# Fitting a nanobody to a DUF4248 protein

A tryptophan, with its broad double ring, sits on a helix of our target, a DUF4248 domain-containing protein from the FCB group of bacteria. Around it lie serines, a lysine and several hydrophobic side chains, the surface our nanobody is modelled against. Every structure and every change in binding described here comes from computation, not measurement.

Target sequence: MIGEINQGNLHLLLPSKVSWLASMLVEYKGLSIVDAIKKVYASNLYKKLKIESTKTWHLGPVALYQELESELT

Starting nanobody: QLQLQESGPGLVKPSETLSLTCTVSGGSISSRDDAWGWIRQPPGKGLEWIGHILSSKLKMYNPSLENRVTISVDTSKNQFSLKLSSVTAADTAVYYCARIHQGEHYSLHRGQGTLVTVSS

Co-folded model of the target and the binder:
Amino acid sequence: MIGEINQGNLHLLLPSKVSWLASMLVEYKGLSIVDAIKKVYASNLYKKLKIESTKTWHLGPVALYQELESELT
Amino acid sequence: QLQLQESGPGLVKPSETLSLTCTVSGGSISSRDDAWGWIRQPPGKGLEWIGHILSSKLKMYNPSLENRVTISVDTSKNQFSLKLSSVTAADTAVYYCARIHQGEHYSLHRGQGTLVTVSS
């Protein structure tokens, strides 16, 4: 079992969050999967996600997607 | 209770393919809120994410390993697998299969781990 999430192990969760966000971009915005992944990694949301102290990693996929979508408009 | 168990050879020769299977019990691999993946820990180093597959079948791999990794799912056996090709001594590590749950709170479950040694 991985213990408490901290800055040293957060990188184990990030790829799954990127994948969920990317799949939503594909479904809702019609991007290719490659473009969706690139857009997630380039987002201001991702910059916050990778910093444990922002606690952004606590948000569920829907909340994360809503925040991502808001910065794309 | 959810259990993940790694199985496969503990010794693999250089240039060959490392092949591991994760058997999931106490839960379904088809759950829409889960990602199923592999992480590893080389001796004396930190944990490294290898890759995962979502219930939607979207796969994502660590870019440093991407051209050597395949992750597959067999829903009829409630199993998923790792193949890592062209191994070298640098691939010696404890390999863990893992479930990343995306419900109300994120959680990471992993198996006990299995040591795979790459050696002649």
């Amino acid at each position: 079992m991985i213990g408490e999430i901290n800055q040293g192990n957060l990188h184990l969760l990030l790829p799954s969050k990127v994948s969920w966000l990317a799949s939503m971009l594909v479904e809702y915005k019609g991007l290719s999967i490659v473009d969706a992944i690139k857009k997630v990694y380039a987002s201001n949301l991702y910059k916050k996600l990778k910093i444990e102290s922002t606690k952004t990693w606590h948000l569920g996929p829907v909340a994360l997607y809503q925040e991502l979508e808001s910065e794309l408009t | 209770q959810l259990q993940l168990q790694e199985s496969g050879p503990g010794l693999v020769k250089p240039s060959e393919t490392l092949s591991l299977t994760c058997t999931v019990s106490g839960g379904s691999i088809s759950s829409r809120d889960d990602a199923w993946g592999w992480i590893r820990q080389p001796p004396g180093k930190g944990l490294e994410w290898i890759g995962h597959i979502l219930s939607s079948k979207l796969k994502m791999y660590n870019p440093s390993l991407e051209n050597r990794v395949t992750i597959s799912v067999d829903t009829s056996k409630n199993q998923f697998s790792l193949k890592l090709s062209s191994v070298t001594a640098a691939d010696t590590a404890v390999y863990y299969c893992a479930r990343i749950h995306q419900g109300e709170h994120y959680s990471l479950h992993r198996g006990q781990g299995t040591l795979v040694t790459v050696s002649s």

Residues are numbered sequentially along each chain, not by an antibody scheme. All mutations are in the binder, whose variable loops are CDR1, CDR2 and CDR3. Each trial is compared with the parent sequence, the best design so far, and its mutations are dropped unless they improve on it.

## Trial 1: Positions 52 and 108

What happens with H to N at position 52 and L to M at position 108? In CDR2, H52 touches target P15, S16 and S19, hydrogen bonding to the last. In CDR3, L108 rests on target I2.

Result: Predicted binding is about the same. N52 keeps the bond to target S19 and adds one to the S16 backbone, while M108 moves to target L12. Asparagine seems able to cover histidine's polar role.

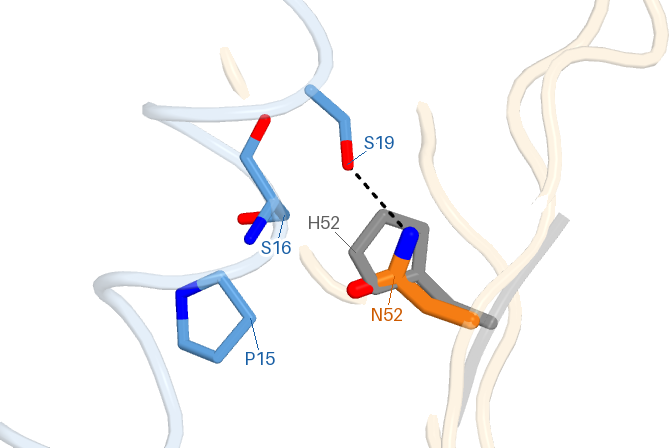
H to N at position 52, with the old side chain gray, the new one orange and target P15, S16 and S19 blue. Dashes in these pictures mark polar contacts in a single prediction; a bond that most other predictions lack is treated as absent in the text.

## Trial 2: Positions 33 and 52

How about D to E at position 33 with H to Y at position 52? D33, in CDR1, grazes target W20, while H52 bonds to target S19.

Result: The pair underperforms in silico, and no reliable pose emerges. Tyrosine may be too large for the space against the helix, though either mutation could be responsible.

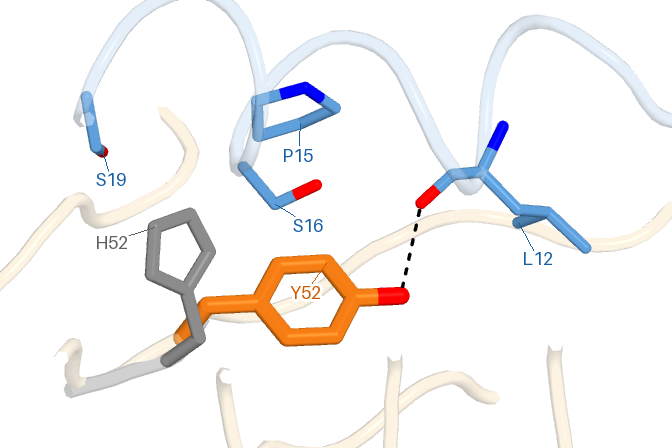
H to Y at position 52, near target L12, P15, S16 and S19.

## Trial 3: Position 58

Does L to I at position 58 matter? This CDR2 leucine lies against target S19 and I33.

Result: The calculation has no real preference. I58 keeps target I33 and trades S19 for S23, while binder M60 picks up target I37. The two equally sized hydrophobic residues appear interchangeable here.

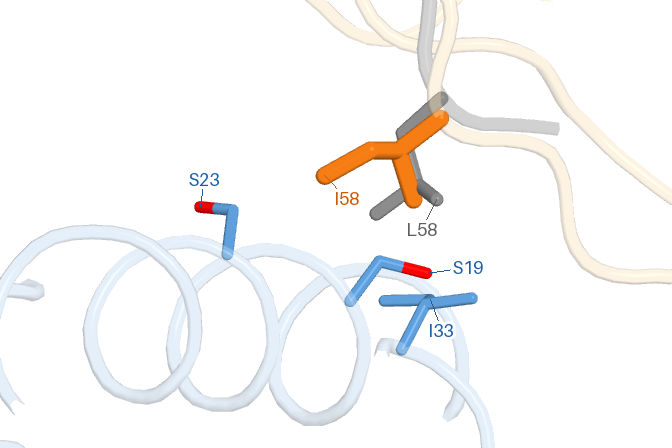
L to I at position 58, beside target S19, S23 and I33.

## Trial 4: Positions 34 and 108

What follows from D to F at position 34 and L to V at position 108? D34, in CDR1, only brushes target W20, and L108 contacts target I2.

Result: Binding is predicted to weaken. The variant cannot be placed with confidence, so there are no contacts to explain the loss or separate the mutations.

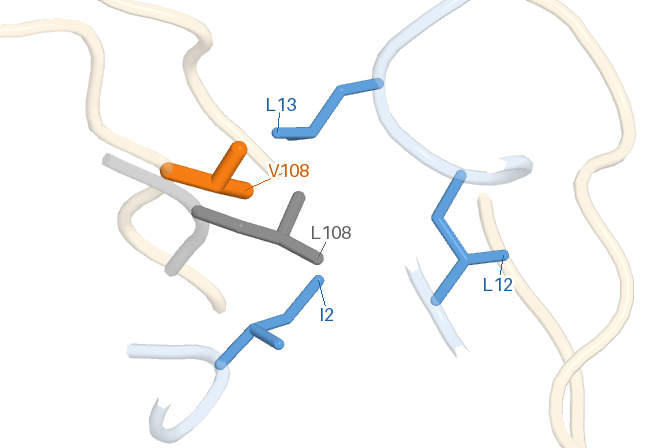
L to V at position 108, with target I2, L12 and L13.

## Trial 5: Positions 100 and 105

How does CDR3 respond to I to S at position 100 and H to Y at position 105? I100 sits on target S16, while H105 has no consistent partner.

Result: This variant outperforms the parent sequence in silico and replaces it. The pose shifts, with S100 hydrogen bonding to target S16 and Y105 meeting target L13, W57 and H58. The binder's G103 backbone bonds to target K17, and binder D33 gains contact with target W20 as binder L54 loses it. Both the new polar bonds and the aromatic packing may contribute.

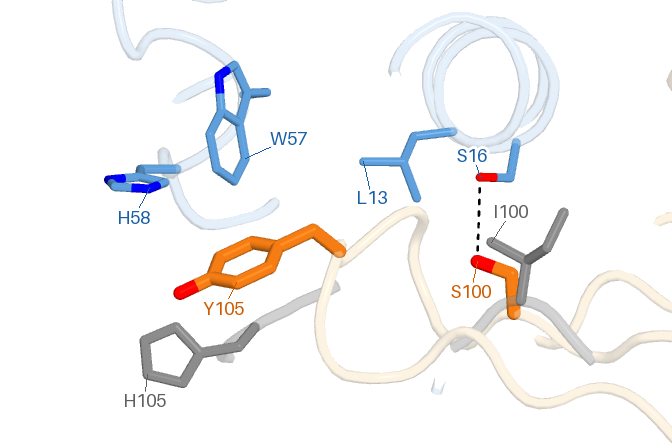
H to Y at position 105 and I to S at position 100, with target L13, S16, W57 and H58.

## Trial 6: Positions 58 and 103

What about L to T at position 58 and G to T at position 103? L58 touches target S19 and I33, and G103 in CDR3 bonds through its backbone to target K17.

Result: The calculation strongly disfavors the pair and finds no dependable pose. Threonine might offer too little hydrophobic surface at 58, or its branched side chain might strain the loop at 103.

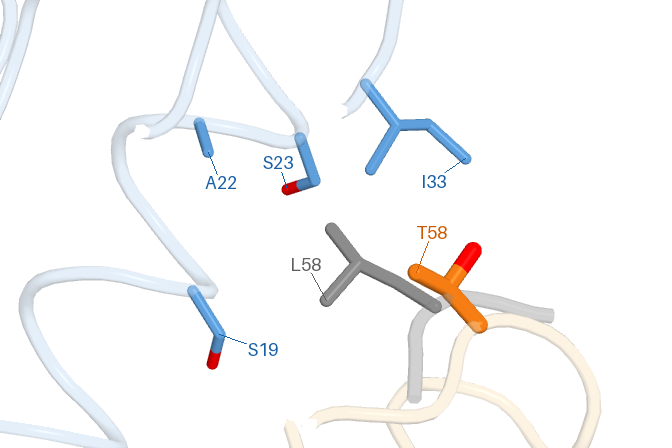
L to T at position 58, near target S19, A22, S23 and I33.

## Trial 7: Positions 60 and 105

What do M to V at position 60 and Y to F at position 105 do? M60, in CDR2, contacts target V18, S19 and I37. Y105 contacts target L13, W57 and H58.

Result: The variant is predicted to bind far worse, and its placement is uncertain. Valine may fall short of methionine's partners, while phenylalanine lacks tyrosine's hydroxyl. Either could matter.

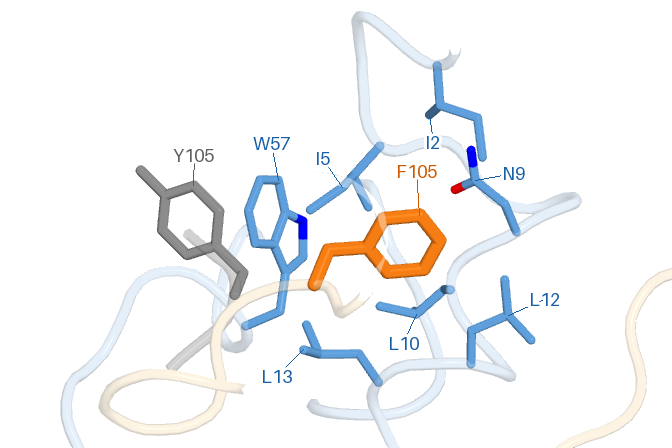
Y to F at position 105, with target residues including I2, L12, L13 and W57.

## Trial 8: Positions 58 and 105

What if Y to F at position 105 comes with L to F at position 58? Y105 again starts on target L13, W57 and H58, and L58 on target S19 and I33.

Result: This combination underperforms in silico. F58 touches target A22 and I33, but F105 retains only target W57, and contacts elsewhere with target W20, P61 and L13 disappear. Thinner CDR3 packing may be the cost. The milder loss also hints that V60 contributed in trial 7.

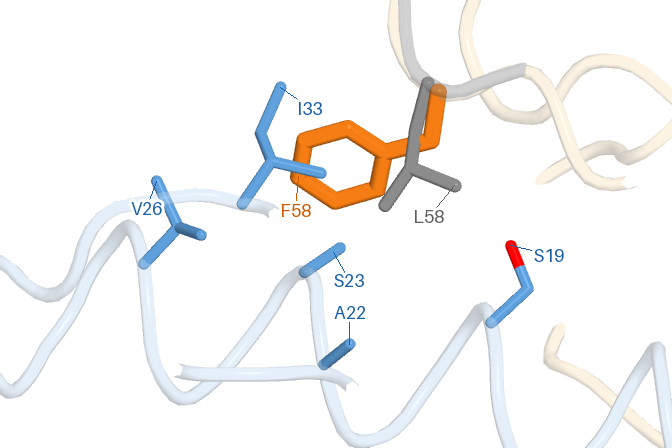
L to F at position 58, among target S19, A22, S23, V26 and I33.

## Trial 9: Position 33

What is the effect of D to N at position 33 alone? In the parent sequence, D33 leans on target W20.

Result: Predicted binding weakens sharply, leaving no trustworthy pose. Asparagine is nearly the same size, so aspartate's charge or hydrogen bonding pattern may matter. The W20 contact alone does not explain the drop.

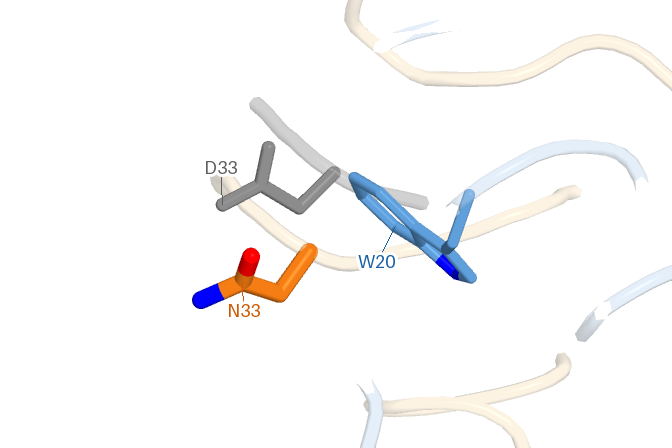
D to N at position 33, next to target W20.

## Trial 10: Position 103

What does one added methyl group do, in G to A at position 103? The glycine's backbone bonds to target K17.

Result: The mutation is favored by the calculation and joins the parent sequence. A103 makes no lasting contact itself, but the Y105 backbone now bonds to target K17, and its ring lies along target H58 through P61. Binder S100 swaps its bond to target S16 for contact with W20, which binder D33 leaves. The benefit looks indirect: alanine may restrict the loop to a useful shape without the bulk of the threonine in trial 6.

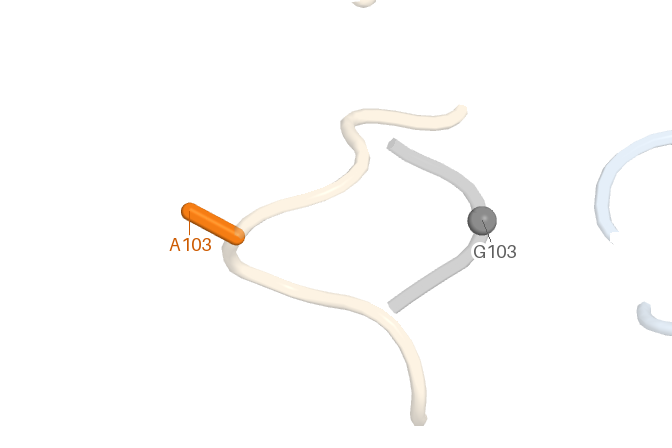
G to A at position 103, with no target residue near enough to draw.

## Trial 11: Positions 52, 102 and 105

What comes of H to F at position 52, Q to I at position 102 and Y to I at position 105? H52 bonds to target S19, Q102 in CDR3 touches target W20 and P61, and Y105 covers target H58 through P61.

Result: The trio underperforms badly in silico, with no convincing pose. Losing the hydrogen bond at 52 or the ring at 105 could explain it, but the effects cannot be separated.

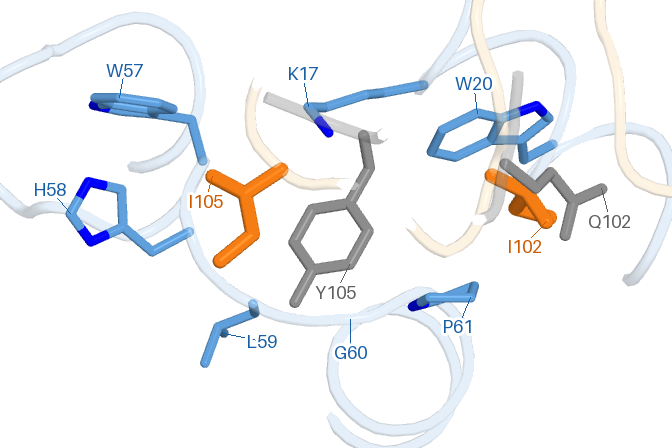
Y to I at position 105 and Q to I at position 102, with target K17, W20 and W57 through P61.

## Trial 12: Positions 102 and 105

How do Q to N at position 102 and Y to H at position 105 fare? Q102 meets target W20 and P61, while Y105 bonds to target K17 and lines H58 through P61.

Result: They are predicted to weaken binding. N102 keeps both partners, but H105 has no stable contact, although binder Y106 gains target K17. The lost tyrosine contacts are the likelier cause.

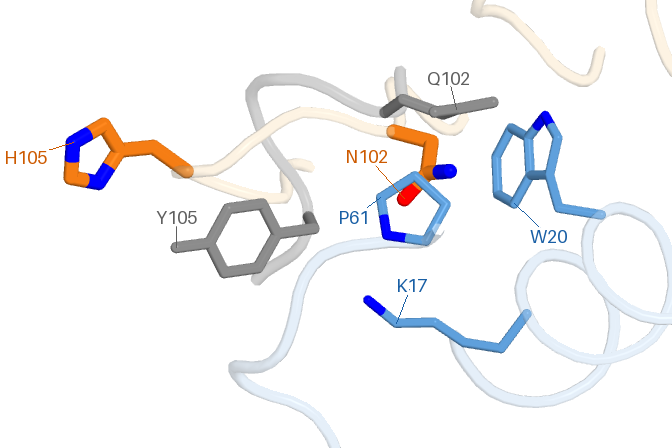
Y to H at position 105 and Q to N at position 102, near target K17, W20 and P61.

## Trial 13: Positions 29 and 102

What changes with I to V at position 29 and Q to M at position 102? I29, in CDR1, has no regular target contact, whereas Q102 rests on target W20 and P61.

Result: The variant is predicted to bind better and becomes the parent sequence. V29 stays out of the interface, M102 keeps glutamine's partners, and Y105 gains target W20. Flexible, nonpolar methionine plausibly suits the tryptophan and proline rings better than an amide, though V29 could help indirectly.

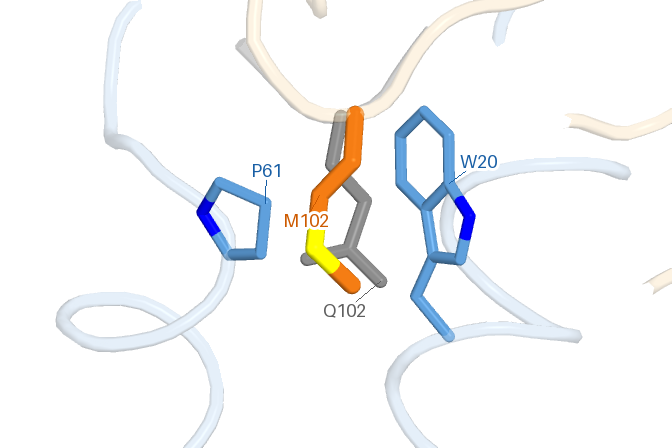
Q to M at position 102, with target W20 and P61.

## Trial 14: Position 52

What does H to A at position 52 reveal? The histidine lies against target P15 and S16 and hydrogen bonds to S19.

Result: Alanine is heavily disfavored by the calculation, and the binding mode is unresolved. Together with the earlier variants, this suggests that the position needs a medium-sized polar side chain able to bond to target S19.

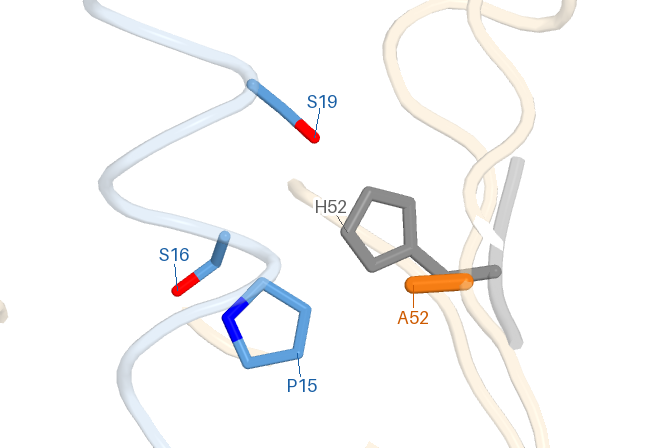
H to A at position 52, facing target P15, S16 and S19.

## Trial 15: Positions 58 and 105

Where do L to W at position 58 and Y to Q at position 105 lead? L58 touches target S19 and I33. Y105 contacts target W20, L59, G60 and P61, and bonds to K17 and the H58 backbone.

Result: The design is predicted to bind worse. W58 reaches target A22, S23 and I33, while binder M60 loses target Y41. Q105 preserves both hydrogen bonds but gives up target W20, G60 and P61, suggesting that those bonds cannot substitute for the ring.

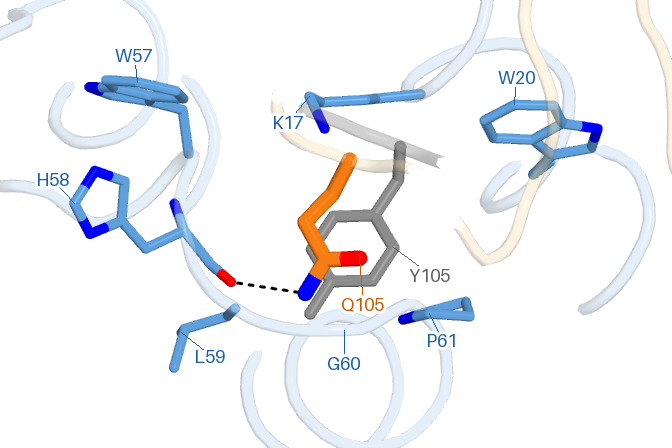
Y to Q at position 105, beside target K17, W20 and W57 through P61.

## Trial 16: Position 105

And Y to L at position 105 by itself? The tyrosine spans target W20 and L59 through P61, with bonds to K17 and H58.

Result: Binding is predicted to weaken greatly. L105 keeps the backbone bond to target K17 but otherwise touches only G60, and binder S100 switches from target W20 back to S16. Hydrophobicity alone seems insufficient without tyrosine's reach, flat face and polar tip.

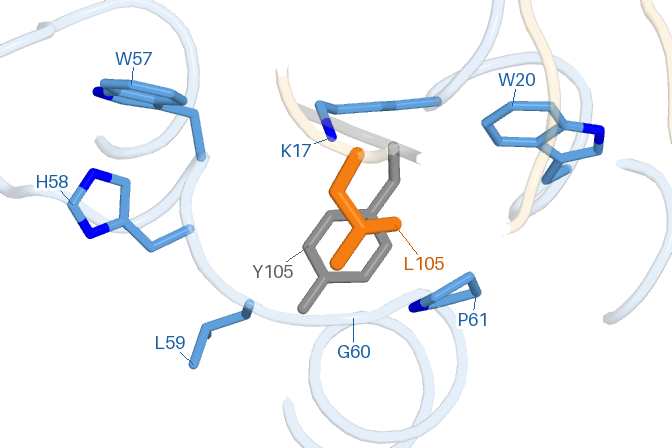
Y to L at position 105, with target K17, W20 and W57 through P61.

## Trial 17: Positions 58, 60 and 106

What happens with L to I at position 58, M to L at position 60 and Y to H at position 106? L58 contacts target S19 and I33, and M60 contacts target P15, V18, S19, I37 and Y41. In CDR3, Y106 sits on target W57.

Result: The calculation favors this set, and it is kept. I58 meets target A22, S23 and I33, while L60 holds target P15, V18 and I37. H106 touches target W57 and H58 and bonds to the H58 backbone, and binder D33 gains a backbone bond to target W20. The new bonds may explain the gain, but no single mutation can be credited.

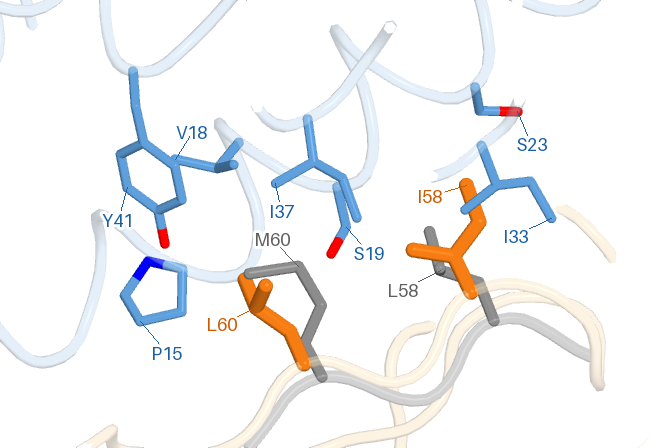
M to L at position 60 and L to I at position 58, with target residues including P15, V18, S23, I33 and I37.

## What the predictions favor

The best design is the one from trial 17: QLQLQESGPGLVKPSETLSLTCTVSGGSVSSRDDAWGWIRQPPGKGLEWIGHILSSKIKLYNPSLENRVTISVDTSKNQFSLKLSSVTAADTAVYYCARSHMAEYHSLHRGQGTLVTVSS

It carries V29, I58, L60, S100, M102, A103, Y105 and H106. It far outperforms the starting nanobody in silico, with moderate confidence in the modelled interface.

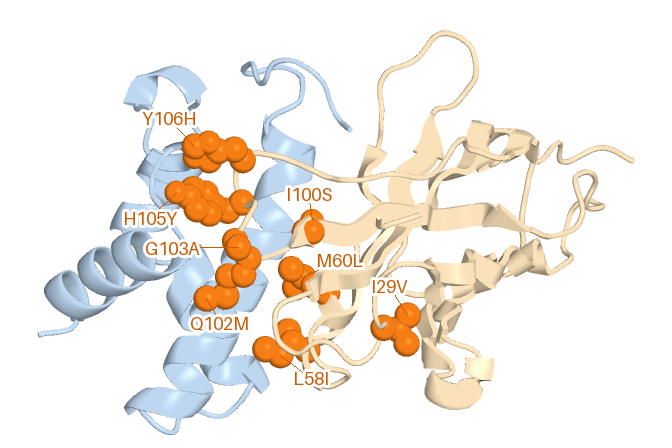
The final complex, with the target pale blue, the binder pale orange and side chains that differ from the start as orange spheres.

In CDR3, the predictions favor tyrosine at 105, bridging target W20 and the L59 to P61 stretch, and a small alanine at 103. Serine at 100 and methionine at 102 beside target W20, and histidine at 106 beside target H58, also fit, though each arrived with other mutations.

In CDR2, they favor a hydrogen bonding histidine, or possibly asparagine, at 52 opposite target S19. Leucine or isoleucine suits 58 against target I33, and leucine or methionine suits 60 against target V18 and I37. Binder framework residues L47 and W49 also touch the target but were not varied.

The calculations argue against alanine at 52, asparagine in place of D33, and replacing Y105. On weaker evidence from combined mutations, they also discourage large aromatics at 52 or 58, threonine at 58 or 103, and valine at 60.